# Exploring nanobody variants against a Rieske domain protein

The target is a Rieske 2Fe-2S domain-containing protein from Tenacibaculum.

Target sequence: MNAIIDLSLPEFSGLLVPGGESQNVIQGRNVFIFRTGASGYRAFDQQCPEQNCSSLMTFNGVEISCPCDDKKYNYLSGGAPLDGKGCNALLYFVTPISNNQLRISR

Starting nanobody, numbered sequentially along the chain: EVQLLESGGGLVQPGGSLRLSCAASGFTLRDYNMSWVRQAPGKGPEWVSGIYAEFDLTYYADSVQGRFTISRDNSKNTLYLQMNSLRAEDTAVYYCARRYVGRGVFTTLWDHFDSRGQGTLVTVSS

This is the structural model for those sequences.
């Protein structure tokens, strides 16, 4: 993944308010993007982290979870599982390029 | 029916303090990301502060960081905004708002919220 996204586009409008989120397909991947706090961003692949699950994670406004095992992940930091066991959610690097553009990479 | 009722606004001198309250009914406050949004006379709405349902993590606009504190009392289903070191530019109607979760194109700040109260007026003047 190495994508530049333009925050002025309508599909990213959920990120315009701090604490907001967006769910997008970026270079063939299903990606959660969270505006964490006033000035930070976190991006996670939606693919469930455990290798025996082919499902996408869901976000209900409070938490991201995997339907295969109901595991929850800390989307406000590094994607660690809340039960402390197993793989983290796949975190992308998010690098600001300009006031309206982010680079999402891995 | 979802309802939010703000109170605690009033007239205060610069440097003073106020505590705003938002009584919630029709839903469990702890289960939602909540915000305070203010609108100064003749201006568009401005997001002020938020609290995540997960971990009660709080975050603030740069203009209020260090002066305002958002909190909630889940036993009373009530959200608070403690405002200290108030300035004239803090004069606004203050709303508590519940975060919208869903798909769509959001064109205004209010589109990000599915509920808000009637607001409470805070006036900061000497």
């Amino acid at each position: 993944m190495n994508a530049i996204i333009d925050l002025s586009l309508p599909e990213f409008s959920g990120l315009l308010v701090p604490g907001g989120e967006s769910q997008n397909v970026i270079q063939g991947r299903n990606v959660f993007i969270f505006r964490t706090g006033a000035s930070g961003y976190r991006a996670f692949d939606q693919q469930c982290p455990e290798q025996n699950c082919s499902s996408l994670m869901t976000f209900n406004g409070v938490e991201i979870s995997c339907p295969c095992d109901d595991k929850k992940y800390n989307y406000l930091s590094g994607g660690a599982p809340l039960d402390g066991k197993g793989c983290n959610a796949l975190l992308y690097f998010v690098t600001p390029i300009s006031n309206n553009q982010l680079r999402i990479s891995r | 029916e979802v309802q939010l009722l703000e109170s605690g606004g009033g007239l205060v001198q610069p440097g003073g303090s106020l505590r705003l309250s938002c009584a919630a009914s029709g839903f469990t406050l702890r289960d939602y990301n909540m915000s305070w949004v203010r609108q100064a006379p003749g201006k568009g709405p401005e997001w002020v502060s938020g609290i995540y349902a997960e971990f009660d993590l709080t975050y603030y606009a740069d203009s209020v960081q260090g002066r305002f504190t958002i909190s909630r009392d889940n036993s009373k289903n009530t959200l608070y905004l403690q405002m200290n070191s108030l300035r004239a530019e803090d004069t606004a109607v203050y709303y508590c708002a519940r975060r919208y979760v869903g798909r769509g194109v959001f064109t205004t700040l209010w589109d990000h919220f599915d509920s808000r109260g009637q607001g409470t007026l805070v006036t900061v003047s000497s």

All structures and outcomes here are computational, coming from prediction rather than an assay.

## 1. Y52H

Q: Should I expect Y52H to boost binding?

A: No, expect a steep predicted decline from the starting design. Y52, in CDR2, rests against target L76 and hydrogen-bonds to the backbone of target R35 and G37. With histidine, the nanobody cannot be placed reliably. The smaller, more polar ring may be a poor partner for the leucine.

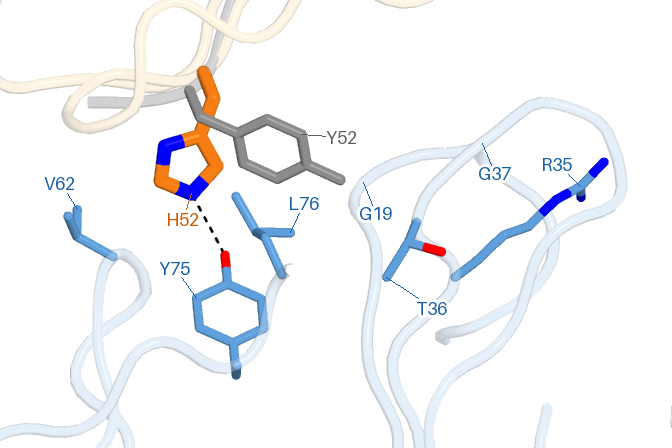
Y52H is shown near target R35, G37 and L76, with the old side chain gray, the new one orange and target residues blue. Each close-up shows one of several predicted models, with close polar atoms joined by dashes; the discussion ignores those that don't recur across predictions.

## 2. V101R

Q: May I ask whether V101R reduces the binder's hold on the target?

A: No, the predicted hold becomes firmer. V101, in CDR3, lies against target N60 and G61. Arginine keeps the G61 contact, reaches target V62 and hydrogen-bonds to the N60 backbone. A longer side chain able to donate hydrogen bonds seems to suit this loop. This variant becomes the running best.

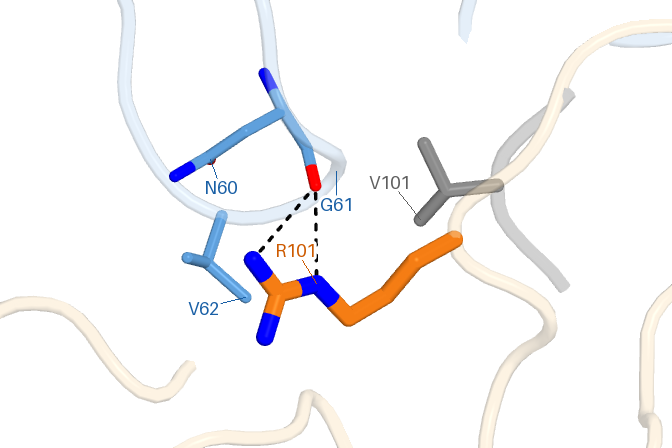
V101R is shown beside target N60, G61 and V62.

## 3. A53K

Q: What is the binding consequence of A53K?

A: Greatly reduced binding is predicted. A53, in CDR2, touches target V62, and the lysine variant has no dependable bound arrangement. A long, charged side chain probably fits badly where a methyl group meets a nonpolar surface. Alanine stays.

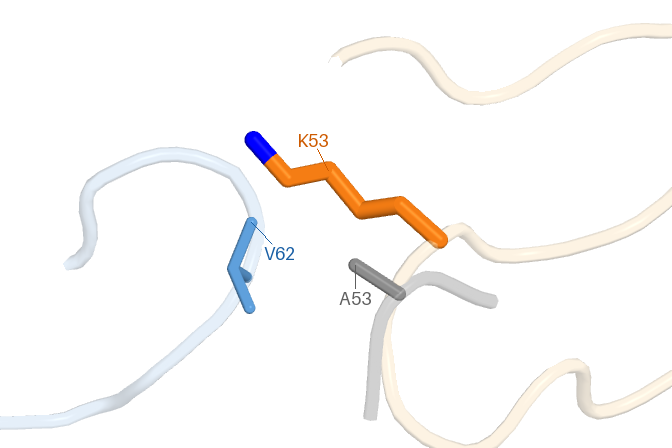
A53K is shown beside target V62.

## 4. H112R

Q: Should I expect H112R to strengthen binding?

A: No, expect a large drop in modelled binding. H112, in CDR3, sits against target G14 and V17. Arginine leaves the complex too uncertain to read contacts from. The compact histidine ring may fit a space that a longer, charged group cannot, and it is retained.

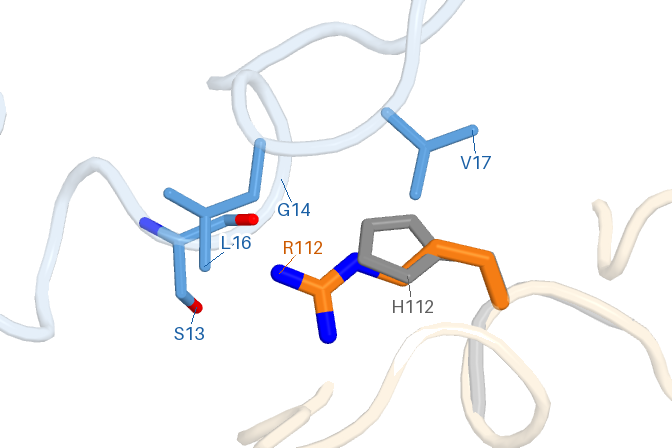
H112R is laid onto the earlier design's pose, near target S13, G14, L16 and V17.

## 5. A53L

Q: Does A53L loosen the binder's hold?

A: Yes, the predicted hold is much weaker. Leucine is nonpolar, like the alanine that meets target V62, yet it yields no trustworthy placement. Taken with the lysine result, this suggests that size is the limit here. The running best keeps A53.

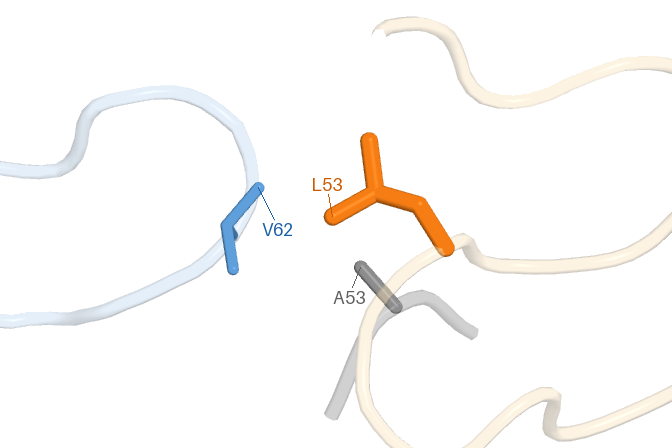
A53L is shown next to target V62.

## 6. F113I

Q: How would you summarise the effect of F113I on binding?

A: Sharply reduced binding is predicted. In the running best, CDR3 residue F113 contacts target V17; with isoleucine, the binding geometry is unresolved. The branched side chain may fail to replace the broad ring, either against the valine or in supporting the binder's loop. Phenylalanine stays.

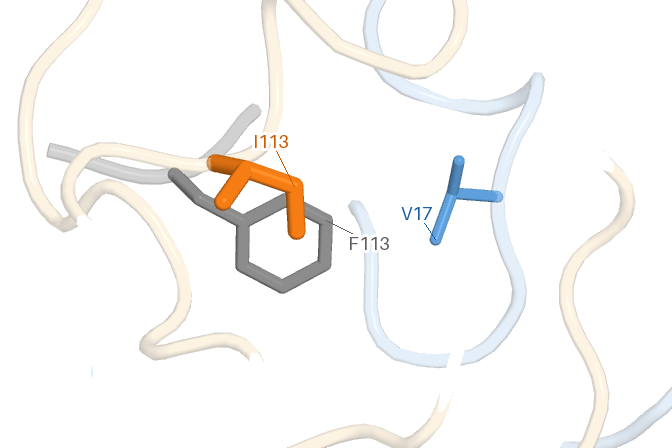
F113I is shown with target V17.

## 7. Y52F

Q: Should I expect a boost from Y52F?

A: Yes, a boost is predicted. Removing the hydroxyl gives up the hydrogen bonds to the backbone of target R35 and G37, but the ring still meets target G19 and L76 and now touches T36 too. Those bonds may not have repaid the cost of taking the hydroxyl out of water. Y52F joins V101R in the running best.

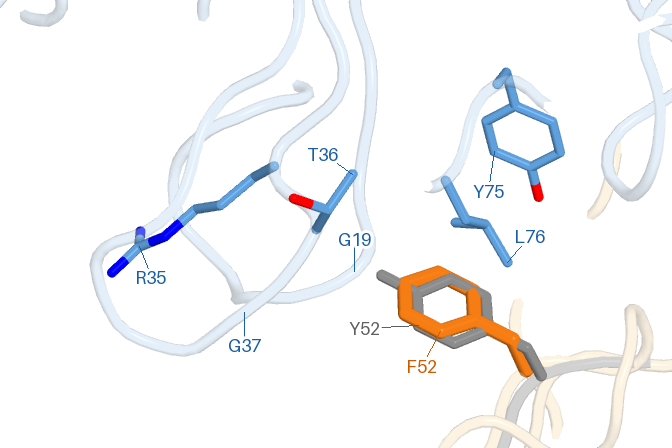
Y52F is shown among target G19, R35, T36, G37 and L76.

## 8. F106T

Q: If you don't mind my asking, does F106T weaken the hold on the target?

A: Yes, the modelled hold is greatly reduced. F106, in CDR3, covers target S13 and G14 in a helix, and its backbone hydrogen-bonds to S13. Threonine gives no reliable picture of the complex. It probably lacks the flat surface needed to cover these small residues, so F106 remains.

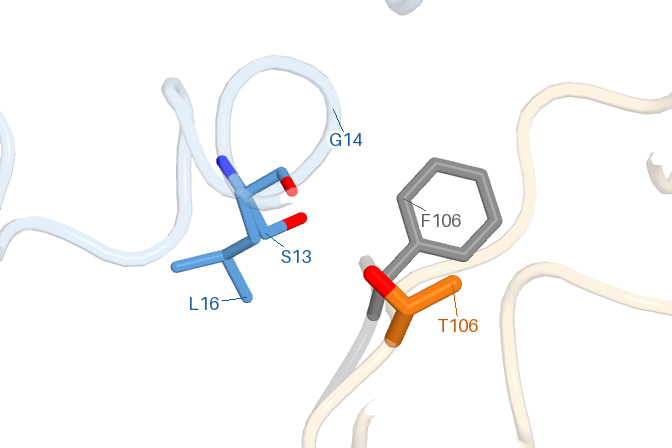
F106T is shown near target S13, G14 and L16.

## 9. H112F

Q: What does H112F mean for binding?

A: Much weaker binding is predicted. Histidine contacts target G14 and V17, whereas the phenylalanine variant cannot be positioned with confidence. With arginine also faring badly, the site may need histidine's particular size and polarity, though the contacts do not settle why. H112 is kept.

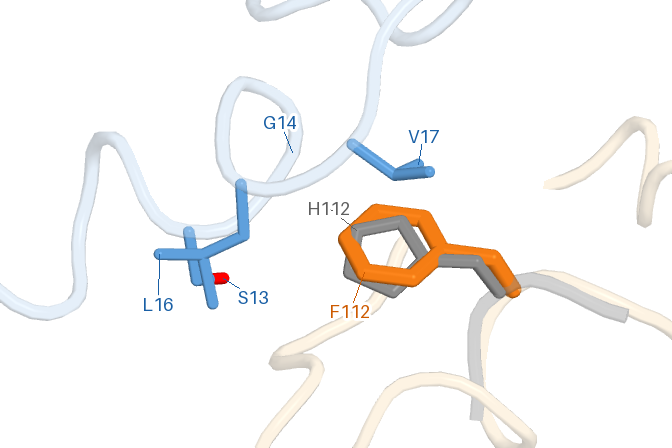
H112F is shown near target S13, G14, L16 and V17.

## 10. R99L

Q: Should I expect R99L to improve binding?

A: No, expect a large predicted decline. R99, in CDR3, hydrogen-bonds to the backbone of target P18 and leans on G19. Leucine keeps only the G19 contact.

Elsewhere, binder Y59 gains a hydrogen bond to the P18 backbone and binder H112 reaches target L16, while binder W47 loses target V17 and binder R101 loses target V62. The new contacts apparently cannot make up for the losses. R99 stays.

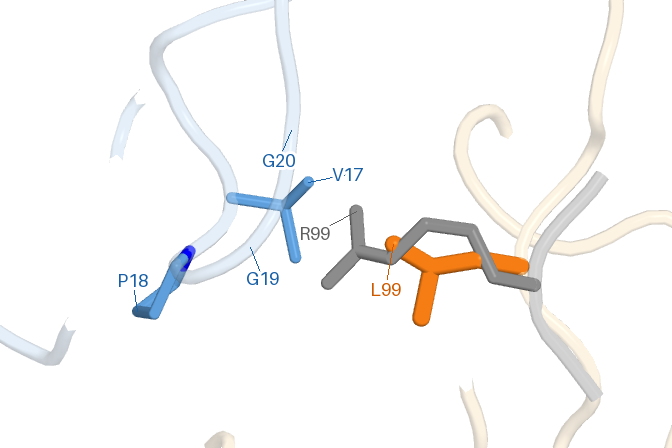
R99L is shown along target V17, P18, G19 and G20.

## 11. R99Y

Q: Does R99Y reduce how well the binder holds on?

A: Yes, the predicted hold is reduced, though less than with leucine. Tyrosine preserves the hydrogen bond to the target P18 backbone and the G19 contact, and it adds target V17. Keeping the bond may soften the loss, but the contacts do not explain why arginine still does better. The running best is unchanged.

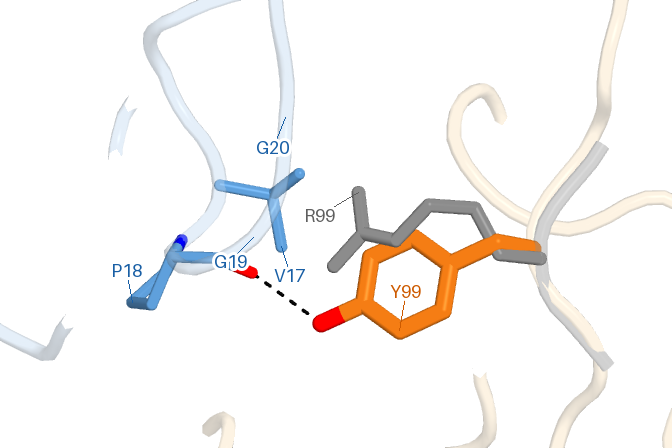
R99Y is shown beside target V17, P18, G19 and G20.

## 12. R99N

Q: Can you sum up the binding consequence of R99N?

A: Severely reduced binding is predicted, with no convincing bound structure. Asparagine can donate hydrogen bonds, but it may be too short to reach the target P18 backbone as arginine and tyrosine do. The position seems to need both reach and a donor, and it remains arginine.

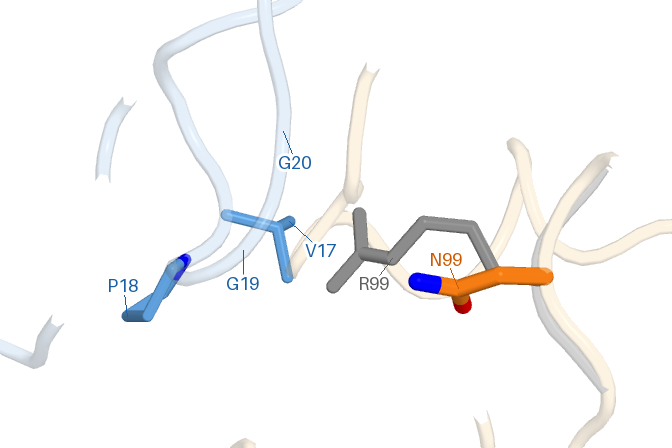
R99N is laid onto the earlier design's pose, beside target V17, P18, G19 and G20.

## 13. E54L

Q: Should I expect E54L to boost binding?

A: Yes, stronger binding is predicted. E54, in CDR2, puts a negative charge close to target E63, which is also negative. Leucine removes that pairing and settles against target N74, Y75, L76 and L82, while binder F55 loses its contact with N74.

Relief of repulsion and new nonpolar contact may both contribute, and this mutation cannot separate them. E54L is carried forward with Y52F/V101R.

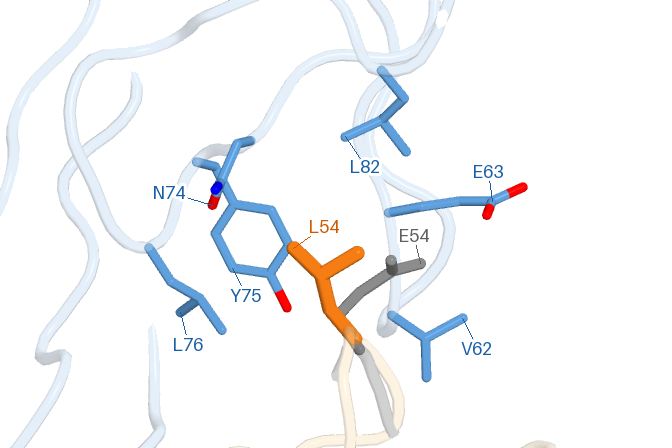
E54L is shown among target E63, N74, Y75, L76 and L82.

## 14. F106S

Q: May I ask whether F106S loosens the hold?

A: Yes, the computed hold is far weaker. Serine only grazes target S13, losing the backbone hydrogen bond and the contact with target G14. Binder R101 also loses its bond to target N60 and its contact with G61, and binder R103 parts from target Q23. These wider losses suggest that the ring helps position much of CDR3. F106 is retained.

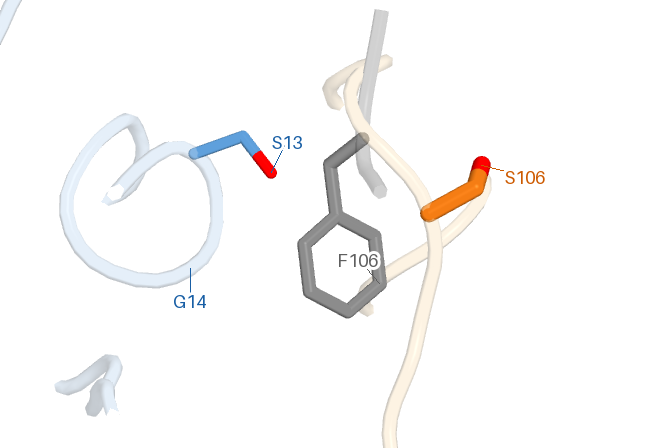
F106S is shown beside target S13 and G14.

## 15. F106Y

Q: What is the consequence of F106Y for binding?

A: Predicted binding is essentially unaltered. Like phenylalanine, tyrosine lies over target S13 and G14 and bonds to S13 through its backbone. Set beside threonine and serine, it suggests that the ring matters and a hydroxyl adds little. The running best keeps F106.

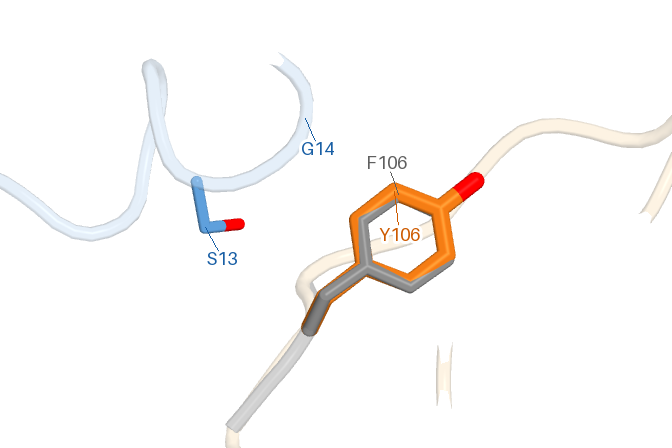
F106Y is shown with target S13 and G14.

## 16. N33Q

Q: Should I expect tighter binding from N33Q?

A: No, expect a steep fall in predicted binding. N33, in CDR1, hydrogen-bonds to the backbone of target G61. Glutamine, one methylene longer, instead touches target G19 and bonds to its backbone. Binder L54 meanwhile gains target V62 but loses N74, Y75 and L76. The change of partner may pull CDR2 off that patch. N33 stays.

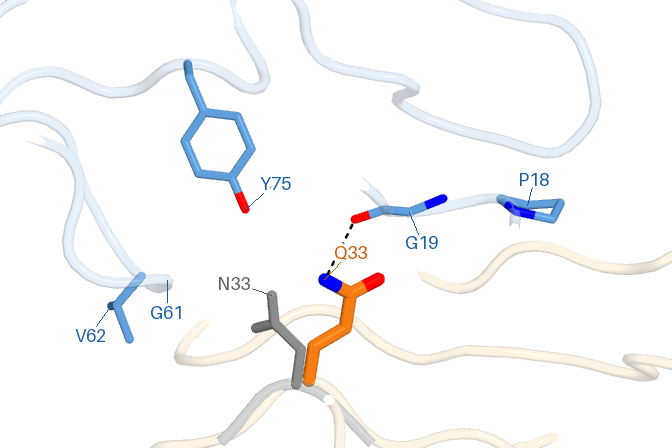
N33Q is shown among target G19, G61, V62 and Y75.

## 17. F52W

Q: Does F52W reduce the binder's hold on the target?

A: Yes, the predicted hold is reduced. Tryptophan keeps target G19 and L76, adds P18, and trades packing against T36 for a hydrogen bond to its backbone. Binder L109 also reaches target V17. These added contacts do not explain the decline, although the larger ring may fit less comfortably. F52 remains.

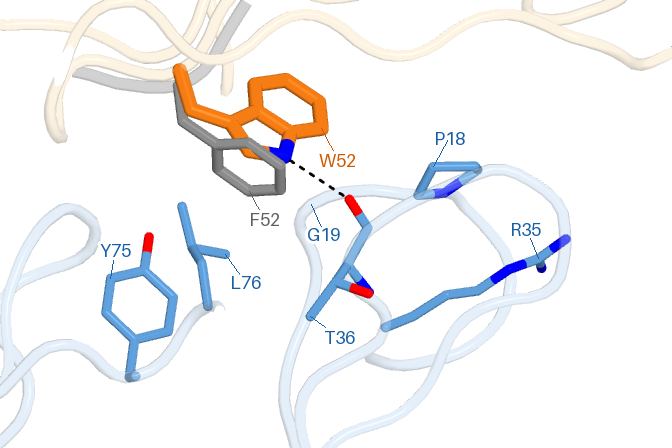
F52W is shown among target P18, G19, T36 and L76.

## What this target wants from a binder

The best design overall is Y52F/E54L/V101R, which has a confidently modelled interface and is predicted to bind far better than the start.

Its sequence: EVQLLESGGGLVQPGGSLRLSCAASGFTLRDYNMSWVRQAPGKGPEWVSGIFALFDLTYYADSVQGRFTISRDNSKNTLYLQMNSLRAEDTAVYYCARRYRGRGVFTTLWDHFDSRGQGTLVTVSS

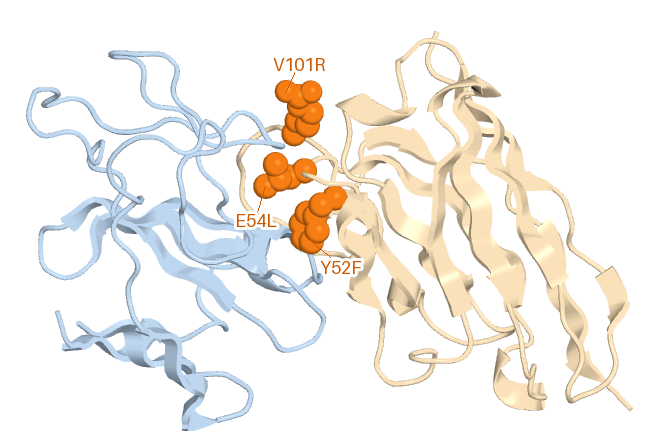
The whole final complex is shown with the target pale blue, the binder pale orange and the side chains of Y52F/E54L/V101R as orange spheres.

In CDR2, the predictions favor nonpolar side chains of closely matched size. Phenylalanine at 52 suits target G19, T36 and L76 better than tyrosine, histidine or tryptophan. Position 53 does best as a small alanine against target V62. At 54, leucine on the patch around target Y75 and L76 is preferred to a negative charge near target E63.

The favored polar side chains reach the target's backbone: binder N33 to G61, R99 to P18 and R101 to N60. Length appears to matter alongside the ability to bond. Along target S13 to V17, the predictions favor rings on the binder, with phenylalanine or tyrosine at 106, histidine at 112 and phenylalanine at 113. Binder W47, F55, L57, Y59, R103 and V105 also contact the target, but their preferences are untested.

The predictions argue against enlarging 53, lengthening 33, removing the rings at 106 and 113, and every replacement tried for R99 or H112. They also caution against choosing a residue simply because it offers another hydrogen bond, since the preferred ring at 52 makes none.